Researcher: The binder, a nanobody, covers a patch of helix, strand and loop on an acyl-CoA thioesterase from a Planctomycetota bacterium.

The target: MAGFAKEFQVRSYELDSLGHLNNAVFFSYLEEATWQALADRGLPFRGFAQLGWWPVVVHAALDFHVELLPGDVVEVRGWPESYGNTSMSLGYEIVRVSDGAKAASGRRVWVITLTGGGKIPVPQELREALGEPC

The starting nanobody: EVQLVESGGGQVETGGSLRLSCQASGSILGIYVEAWFRQRPGKEREFVATINGANGKTTYGSSVKGRFTISRDNAKSTVYLQMNSLKPEDTAVYYCYAGKKTKYSWGQGTQVTVSS

Computed backbone of the complex, before any changes:
């Protein structure tokens, strides 16, 4: 089951000084959408501490194409792009539902680590939850 | 808070075997992951093996898969690393690790030297 999608509504308190969705909040949507997808697939955030390993974001980048306003509904789409030894890349798009406009696109890179420790190979359970690369 | 002590390091010839032990000073109940890492001369510390405390699943680094085996003895509060078919590139200080939720412990390390 490669790829996932989650909906968010832009809130009035998530705006920048120009009245548009703050660019930092786009990244928050990526994070939340990803955790919601993992939860649906048997890796809920609350249980993650008991696994003893964590995906740590080491790179995150977005290109912003369309400004978003309060009340806009967006679909955050994510998918695995590649699996390295101890790292993996996730691709993302954020699409405004009303007209299908691509508001943002980009990627995040995870490194899988032990708490307070070093990198480990991408766990099989994580690969199974996120699926084959798109 | 768990204190970890490694033992079993030493010098061995290429093709030989060693068994490392990592003894915990307290209960290992609730430890989620135990692992071995190593630091080769001039290199960063790198992953060797893990064992999950809840389900016993193991994971190995690509350079050691098939040659090394991690195991756990709950009665002795000890984790082992059986190292077979040793190569000079396995020469390193080996560290054990134990993680429990947001807390963790490292051992002080044990030297393994593999001669040609």
């Amino acid at each position: 089951m490669a790829g996932f999608a989650k909906e968010f509504q832009v809130r009035s308190y998530e705006l920048d000084s120009l009245g548009h969705l703050n660019n930092a909040v786009f990244f928050s949507y990526l994070e939340e959408a990803t955790w919601q997808a993992l939860a649906d697939r048997g890796l809920p955030f609350r249980g993650f501490a008991q696994l003893g390993w964590w995906p740590v974001v080491v790179h995150a980048a977005l290109d912003f194409h369309v400004e978003l306003l309060p009340g806009d509904v967006v679909e955050v789409r994510g998918w695995p792009e590649s699996y390295g030894n101890t790292s993996m890349s996730l691709g993302y798009e954020i699409v405004r539902v009303s007209d299908g406009a691509k508001a943002a696109s980009g990627r995040r890179v995870w490194v899988i680590t032990l708490t307070g420790g070093g990198k480990i190979p991408v766990p099989q359970e994580l690969r199974e939850a996120l699926g084959e690369p798109c | 808070e768990v204190q970890l002590v490694e033992s079993g390091g030493g010098q061995v010839e290429t093709g030989g075997s060693l068994r490392l032990s990592c003894q915990a000073s307290g209960s290992i109940l609730g430890i989620y992951v135990e692992a071995w890492f190593r630091q080769r001369p001039g290199k960063e510390r790198e992953f060797v093996a893990t064992i999950n405390g809840a389900n016993g699943k193991t994971t190995y680094g690509s350079s050691v898969k098939g040659r090394f085996t991690i195991s756990r003895d709950n009665a002795k509060s000890t984790v082992y690393l059986q190292m077979n078919s040793l190569k000079p590139e396995d020469t390193a200080v080996y560290y054990c690790y134990a993680g429990k939720k947001t807390k963790y412990s490292w051992g002080q390390g044990t030297q393994v030297t593999v001669s040609s």

Modeller: Every structure and binding effect here is computed, not measured. Numbering runs sequentially along each chain, without an antibody scheme.

Researcher: We begin with V33T in CDR1, where the valine grazes the target's Leu51, Gly52 and Leu114. What happens?

Modeller: It outperforms the start in silico and becomes the running best. Thr33 hydrogen-bonds to the target's Leu51 backbone and rests against Leu114, while binder Asn52 and Asn55 gain bonds to target Glu125. Threonine probably helps by adding a hydroxyl at nearly the same size.

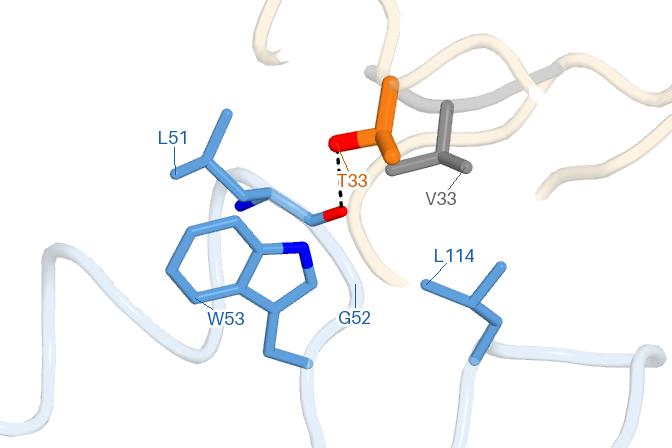
V33T near target Leu51 and Leu114, with the old side chain gray, the new one orange and target residues blue. In every panel, a dashed line is a polar contact in that particular model; only those that persist from model to model count as bonds in the text.

Researcher: Next come Y32R, N55T and G99F. Tyr32 has no steady contact, Asn55 bonds to target Glu125, and Gly99 in CDR3 skims target Leu51.

Modeller: The trio is predicted to strengthen binding and is carried forward. Arg32 lies against the target's Gln50 and Leu51, Thr55 keeps the bond, and Phe99 covers target Gln50, Leu51, Gly52 and Thr115. The added packing plausibly outweighs the contacts that binder Lys101 loses, though no mutation can take sole credit.

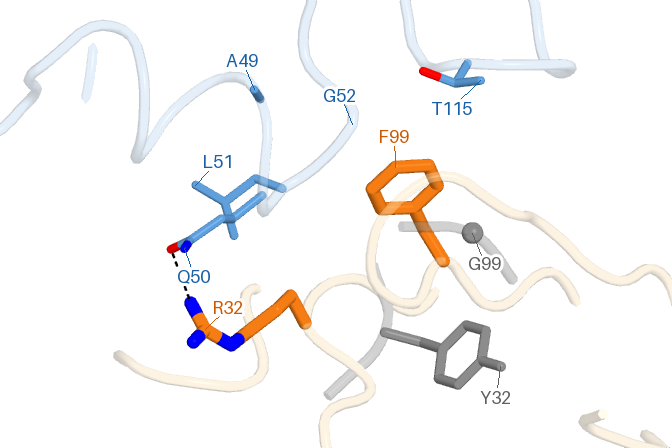
G99F and Y32R beside target Gln50, Leu51, Gly52 and Thr115.

Researcher: What about F99M, K101L and Y104N? Phe99 has that broad contact, Lys101 brushes target Ala49 and Gln50, and Tyr104 leans on target Thr115 and Gly116.

Modeller: This step underperforms the running best in silico. Met99 reaches only the target's Gly52 and Thr115, and Leu101 and Asn104 make just glancing contact. Removing two aromatic rings probably thins the packing.

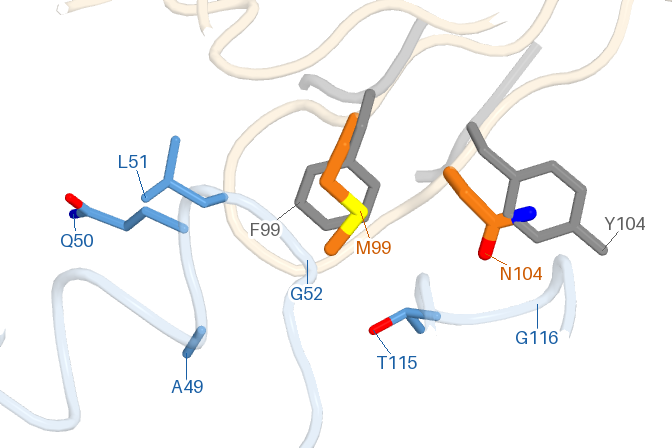
F99M and Y104N with target Gln50, Leu51, Thr115 and Gly116.

Researcher: And T33V with F99G? These replace the threonine bonded to target Leu51 and the ring spanning target Gln50 and Thr115.

Modeller: They are predicted to weaken binding greatly. Val33 touches the target's Leu51 and Leu114 but has no hydroxyl to offer, and Gly99 holds no steady contact. Both losses may matter.

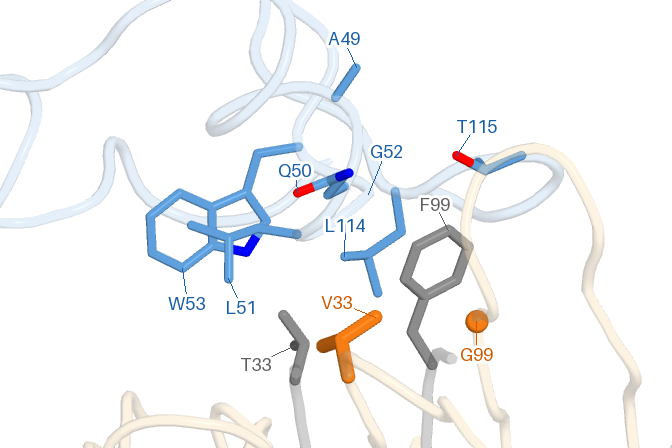
F99G and T33V near target Leu51, Leu114 and Thr115.

Researcher: Take T55M and F99Y. Thr55 bonds to target Glu125, and Phe99 sits over target Leu51 and its neighbours.

Modeller: In silico, the pair underperforms. Tyr99 keeps the packing and adds a bond to the target's Ala49 backbone, but Met55 loses contact and binder Asn52 also lets go of Glu125. The cost may lie in CDR2, despite a new salt bridge from binder Lys57 to that glutamate.

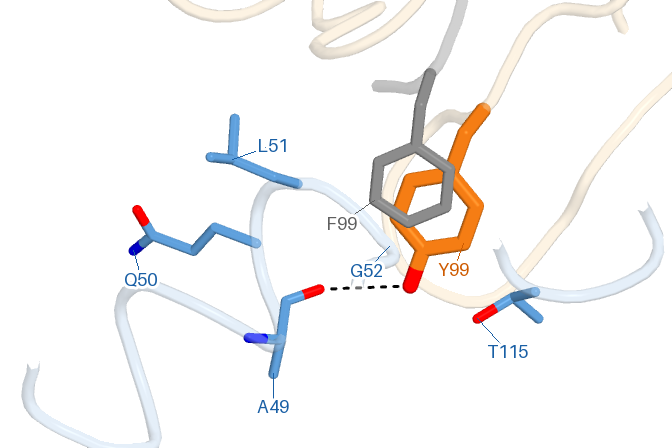
F99Y beside target Ala49, Gln50, Leu51 and Thr115.

Researcher: Now N52H, Y97W and F99M. Binder Asn52 bonds to target Glu125, Tyr97 touches target Leu114 and Thr115 and bonds to the latter's backbone, and Phe99 covers the same patch as before.

Modeller: Predicted binding weakens sharply. His52 turns to the target's Leu51 and Trp53, Trp97 keeps its bond but no longer lies against Thr115, and Met99 meets only target Gly52. With binder Thr55 also releasing Glu125, the damage seems spread out.

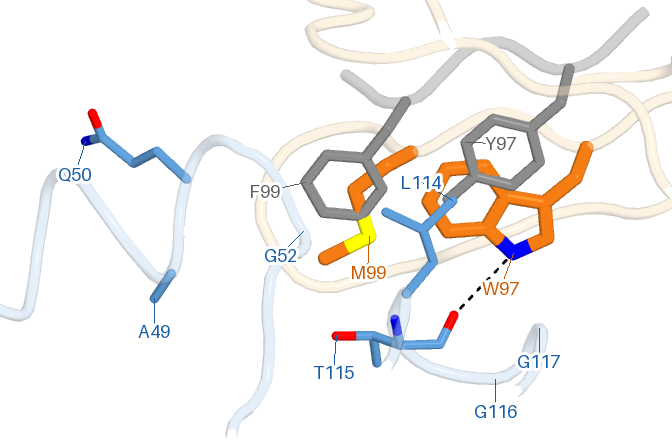
F99M and Y97W with target Gly52, Leu114 and Thr115.

Researcher: What does T33D do alone, replacing the threonine bonded to the target's Leu51 backbone?

Modeller: It underperforms badly in silico, and the binder cannot be placed reliably. With no contacts to read, I can only infer that a negative charge sits poorly between the target's leucines.

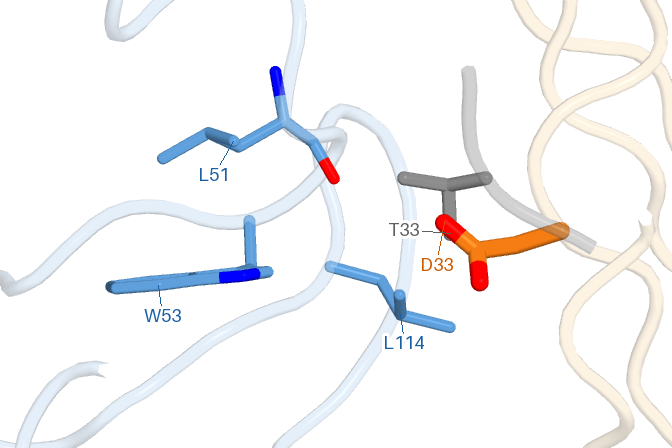
T33D with target Leu51, Trp53 and Leu114.

Researcher: Consider R32Q, A35M and N52K. Arg32 rests on target Gln50 and Leu51, Ala35 hardly reaches target Leu114, and Asn52 bonds to target Glu125.

Modeller: These are predicted to weaken binding. Met35 gains the target's Leu114 and Ile120, but Gln32 only skims Gln50, and Lys52 finds no steady partner despite its positive charge. Binder Thr33 and Thr55 lose their hydrogen bonds too, so the losses apparently exceed the gain.

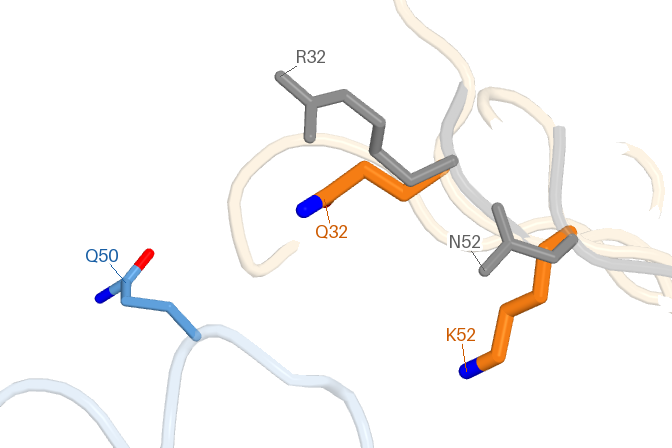
N52K and R32Q with target Gln50, the old binder laid onto the new pose.

Researcher: How about T33Q, T55I and F99Y? The threonines bond to target Leu51 and Glu125 respectively, and Phe99 spans target Gln50 to Gly52 and Thr115.

Modeller: The set falls far below the running best in silico. Gln33 keeps the backbone bond and Tyr99 adds one to target Ala49, yet Ile55 makes no steady contact, and binder Arg32, Asn52 and Lys57 each lose an interaction. Glutamine's extra length may disturb the fit, but this step cannot isolate that.

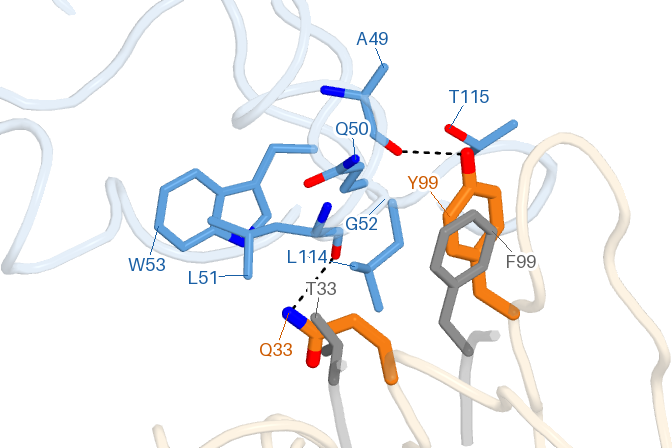
F99Y and T33Q near target Ala49, Leu51 and Leu114.

Researcher: Next are T55N, T59I and Y104H. Thr55 bonds to target Glu125, Thr59 touches target Pro121 and Pro123 and bonds to the Gln124 backbone, and Tyr104 meets target Thr115 and Gly116.

Modeller: Predicted binding is about unchanged, so the running best stays. Asn55 only grazes the target's Glu125, Ile59 keeps the prolines without the bond, and His104 keeps Gly116. Binder Lys57 shifts its salt bridge from target Glu128 to Glu125, which may compensate.

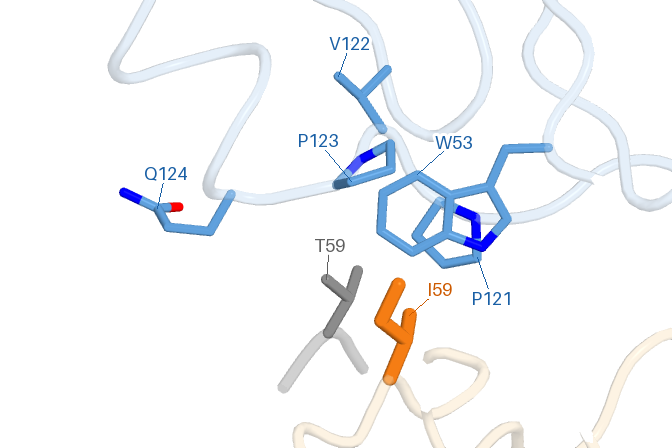
T59I beside target Pro121, Pro123 and Gln124.

Researcher: And K57S with T102K? Lys57 lies along target Gln124 and Glu125 and forms a salt bridge with Glu128, while Thr102 has no steady contact.

Modeller: This pair outperforms in silico and becomes the running best. Ser57 and binder Thr55 both nestle against the target's Glu125, while Lys102 has no steady partner. The contacts don't explain the gain well, since a salt bridge is lost.

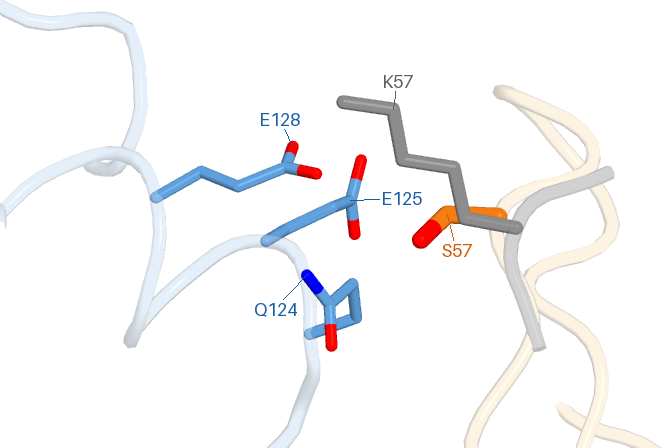
K57S with target Gln124, Glu125 and Glu128.

Researcher: Then T58A, Y97K and Y104V. Thr58 brushes target Gln124, Tyr97 touches target Leu114 and bonds to the Thr115 backbone, and Tyr104 lies on target Thr115 and Gly116.

Modeller: They are predicted to weaken binding severely, and no dependable binding position emerges. Losing both tyrosines plausibly strips the cover from that stretch of the target.

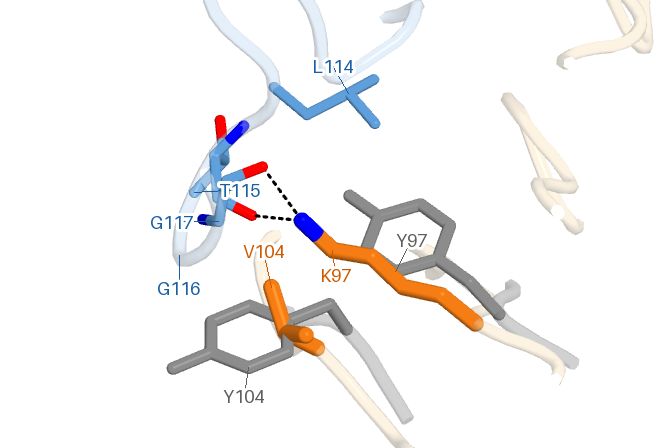
Y97K and Y104V near target Leu114, Thr115 and Gly116.

Researcher: What of T33V with F99K? Thr33 bonds to target Leu51, and Phe99 presses on target Gln50, Leu51, Gly52 and Thr115.

Modeller: In silico they underperform by a wide margin. Val33 touches Leu51 without the bond. Lys99 keeps most of the contacts and bonds to the target's Ala49 and Gln50 backbones, but those bonds apparently cannot make up for the lost ring and hydroxyl.

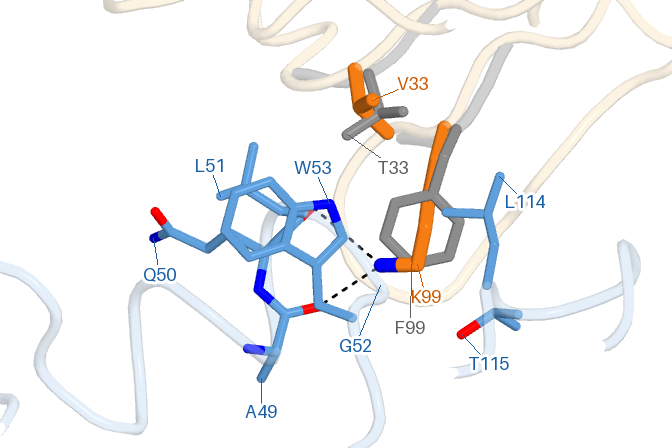
F99K and T33V beside target Ala49, Gln50 and Leu51.

Researcher: And S57D alone, where the serine rests against target Glu125?

Modeller: It is predicted to weaken binding greatly. Asp57 brings its negative charge close to that glutamate, and binder Thr55 stops leaning on it. Repulsion is the likely cause, despite some packing gained elsewhere.

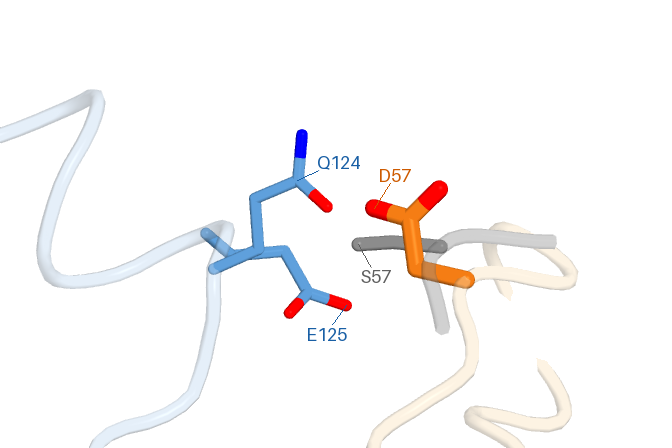
S57D beside target Gln124 and Glu125.

Researcher: Take L29S, R32A and T33L. Leu29 has no steady contact, Arg32 now bonds to target Gln50 as well as touching Leu51, and Thr33 bonds to the Leu51 backbone.

Modeller: The combination underperforms heavily in silico. Ser29 stays clear of the target, Ala32 scarcely reaches it, and Leu33 meets target Leu51, Trp53 and Leu114. That hydrophobic contact seems not to repay the lost CDR1 hydrogen bonds.

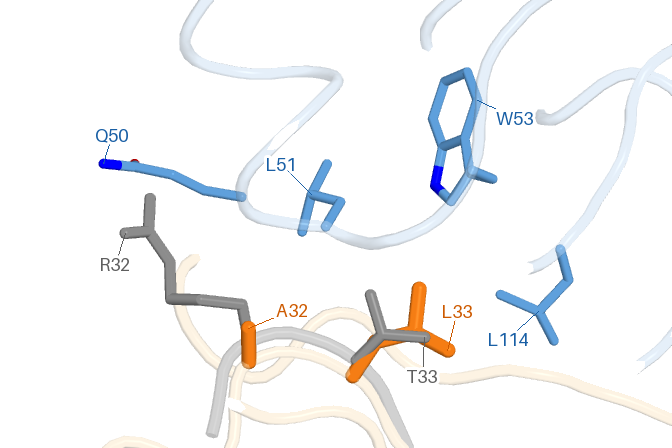
T33L and R32A with target Gln50, Leu51, Trp53 and Leu114.

Researcher: What about R32V, T33I and Y104K? Arg32 and Thr33 hold target Gln50 and Leu51, and Tyr104 covers target Thr115 and Gly116.

Modeller: Binding is predicted to weaken drastically, with no trustworthy placement of the binder. Removing two hydrogen-bonding side chains and a ring together may be too much.

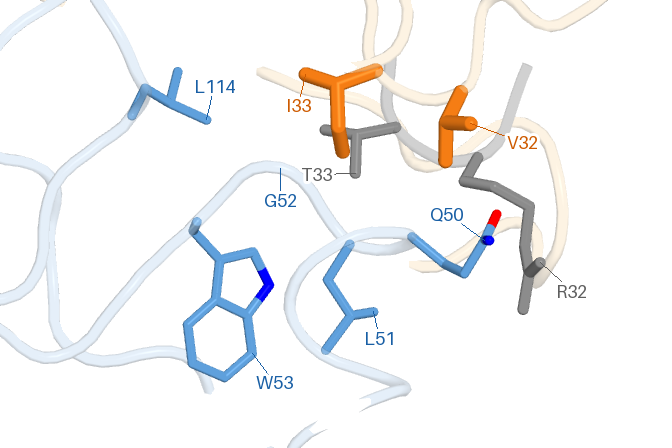
T33I and R32V near target Gln50, Leu51 and Leu114.

Researcher: Which design is best overall?

Modeller: The one carrying Y32R, V33T, N55T, K57S, G99F and T102K. It far outperforms the start in silico, with moderate confidence in its predicted interface.

Its sequence: EVQLVESGGGQVETGGSLRLSCQASGSILGIRTEAWFRQRPGKEREFVATINGATGSTTYGSSVKGRFTISRDNAKSTVYLQMNSLKPEDTAVYYCYAFKKKKYSWGQGTQVTVSS

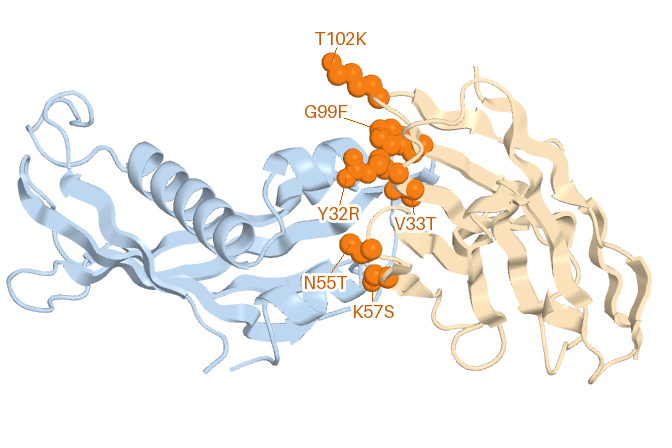
The final complex, target pale blue and binder pale orange, with side chains that differ from the start as orange spheres.

Researcher: So what does this target want from a binder?

Modeller: Around the target's Gln50 and Leu51, the predictions favor a small hydroxyl-bearing threonine at binder position 33, arginine at 32 and phenylalanine at 99. Along target Leu114 to Pro121, they favor keeping the binder's aromatic Tyr97, Tyr104, Phe37 and Phe47, though the last two are never varied. Near target Glu125, they favor small, neutral polar side chains: binder Asn52, Thr55 and Ser57, with Thr59 beside target Pro123 and Gln124.

The clearest thing to avoid is aspartate at binder positions 33 or 57. With less certainty, because those mutations come in groups, the predictions also disfavor hydrophobic or longer residues at 33, hydrophobic ones at 55, and giving up the ring at 99.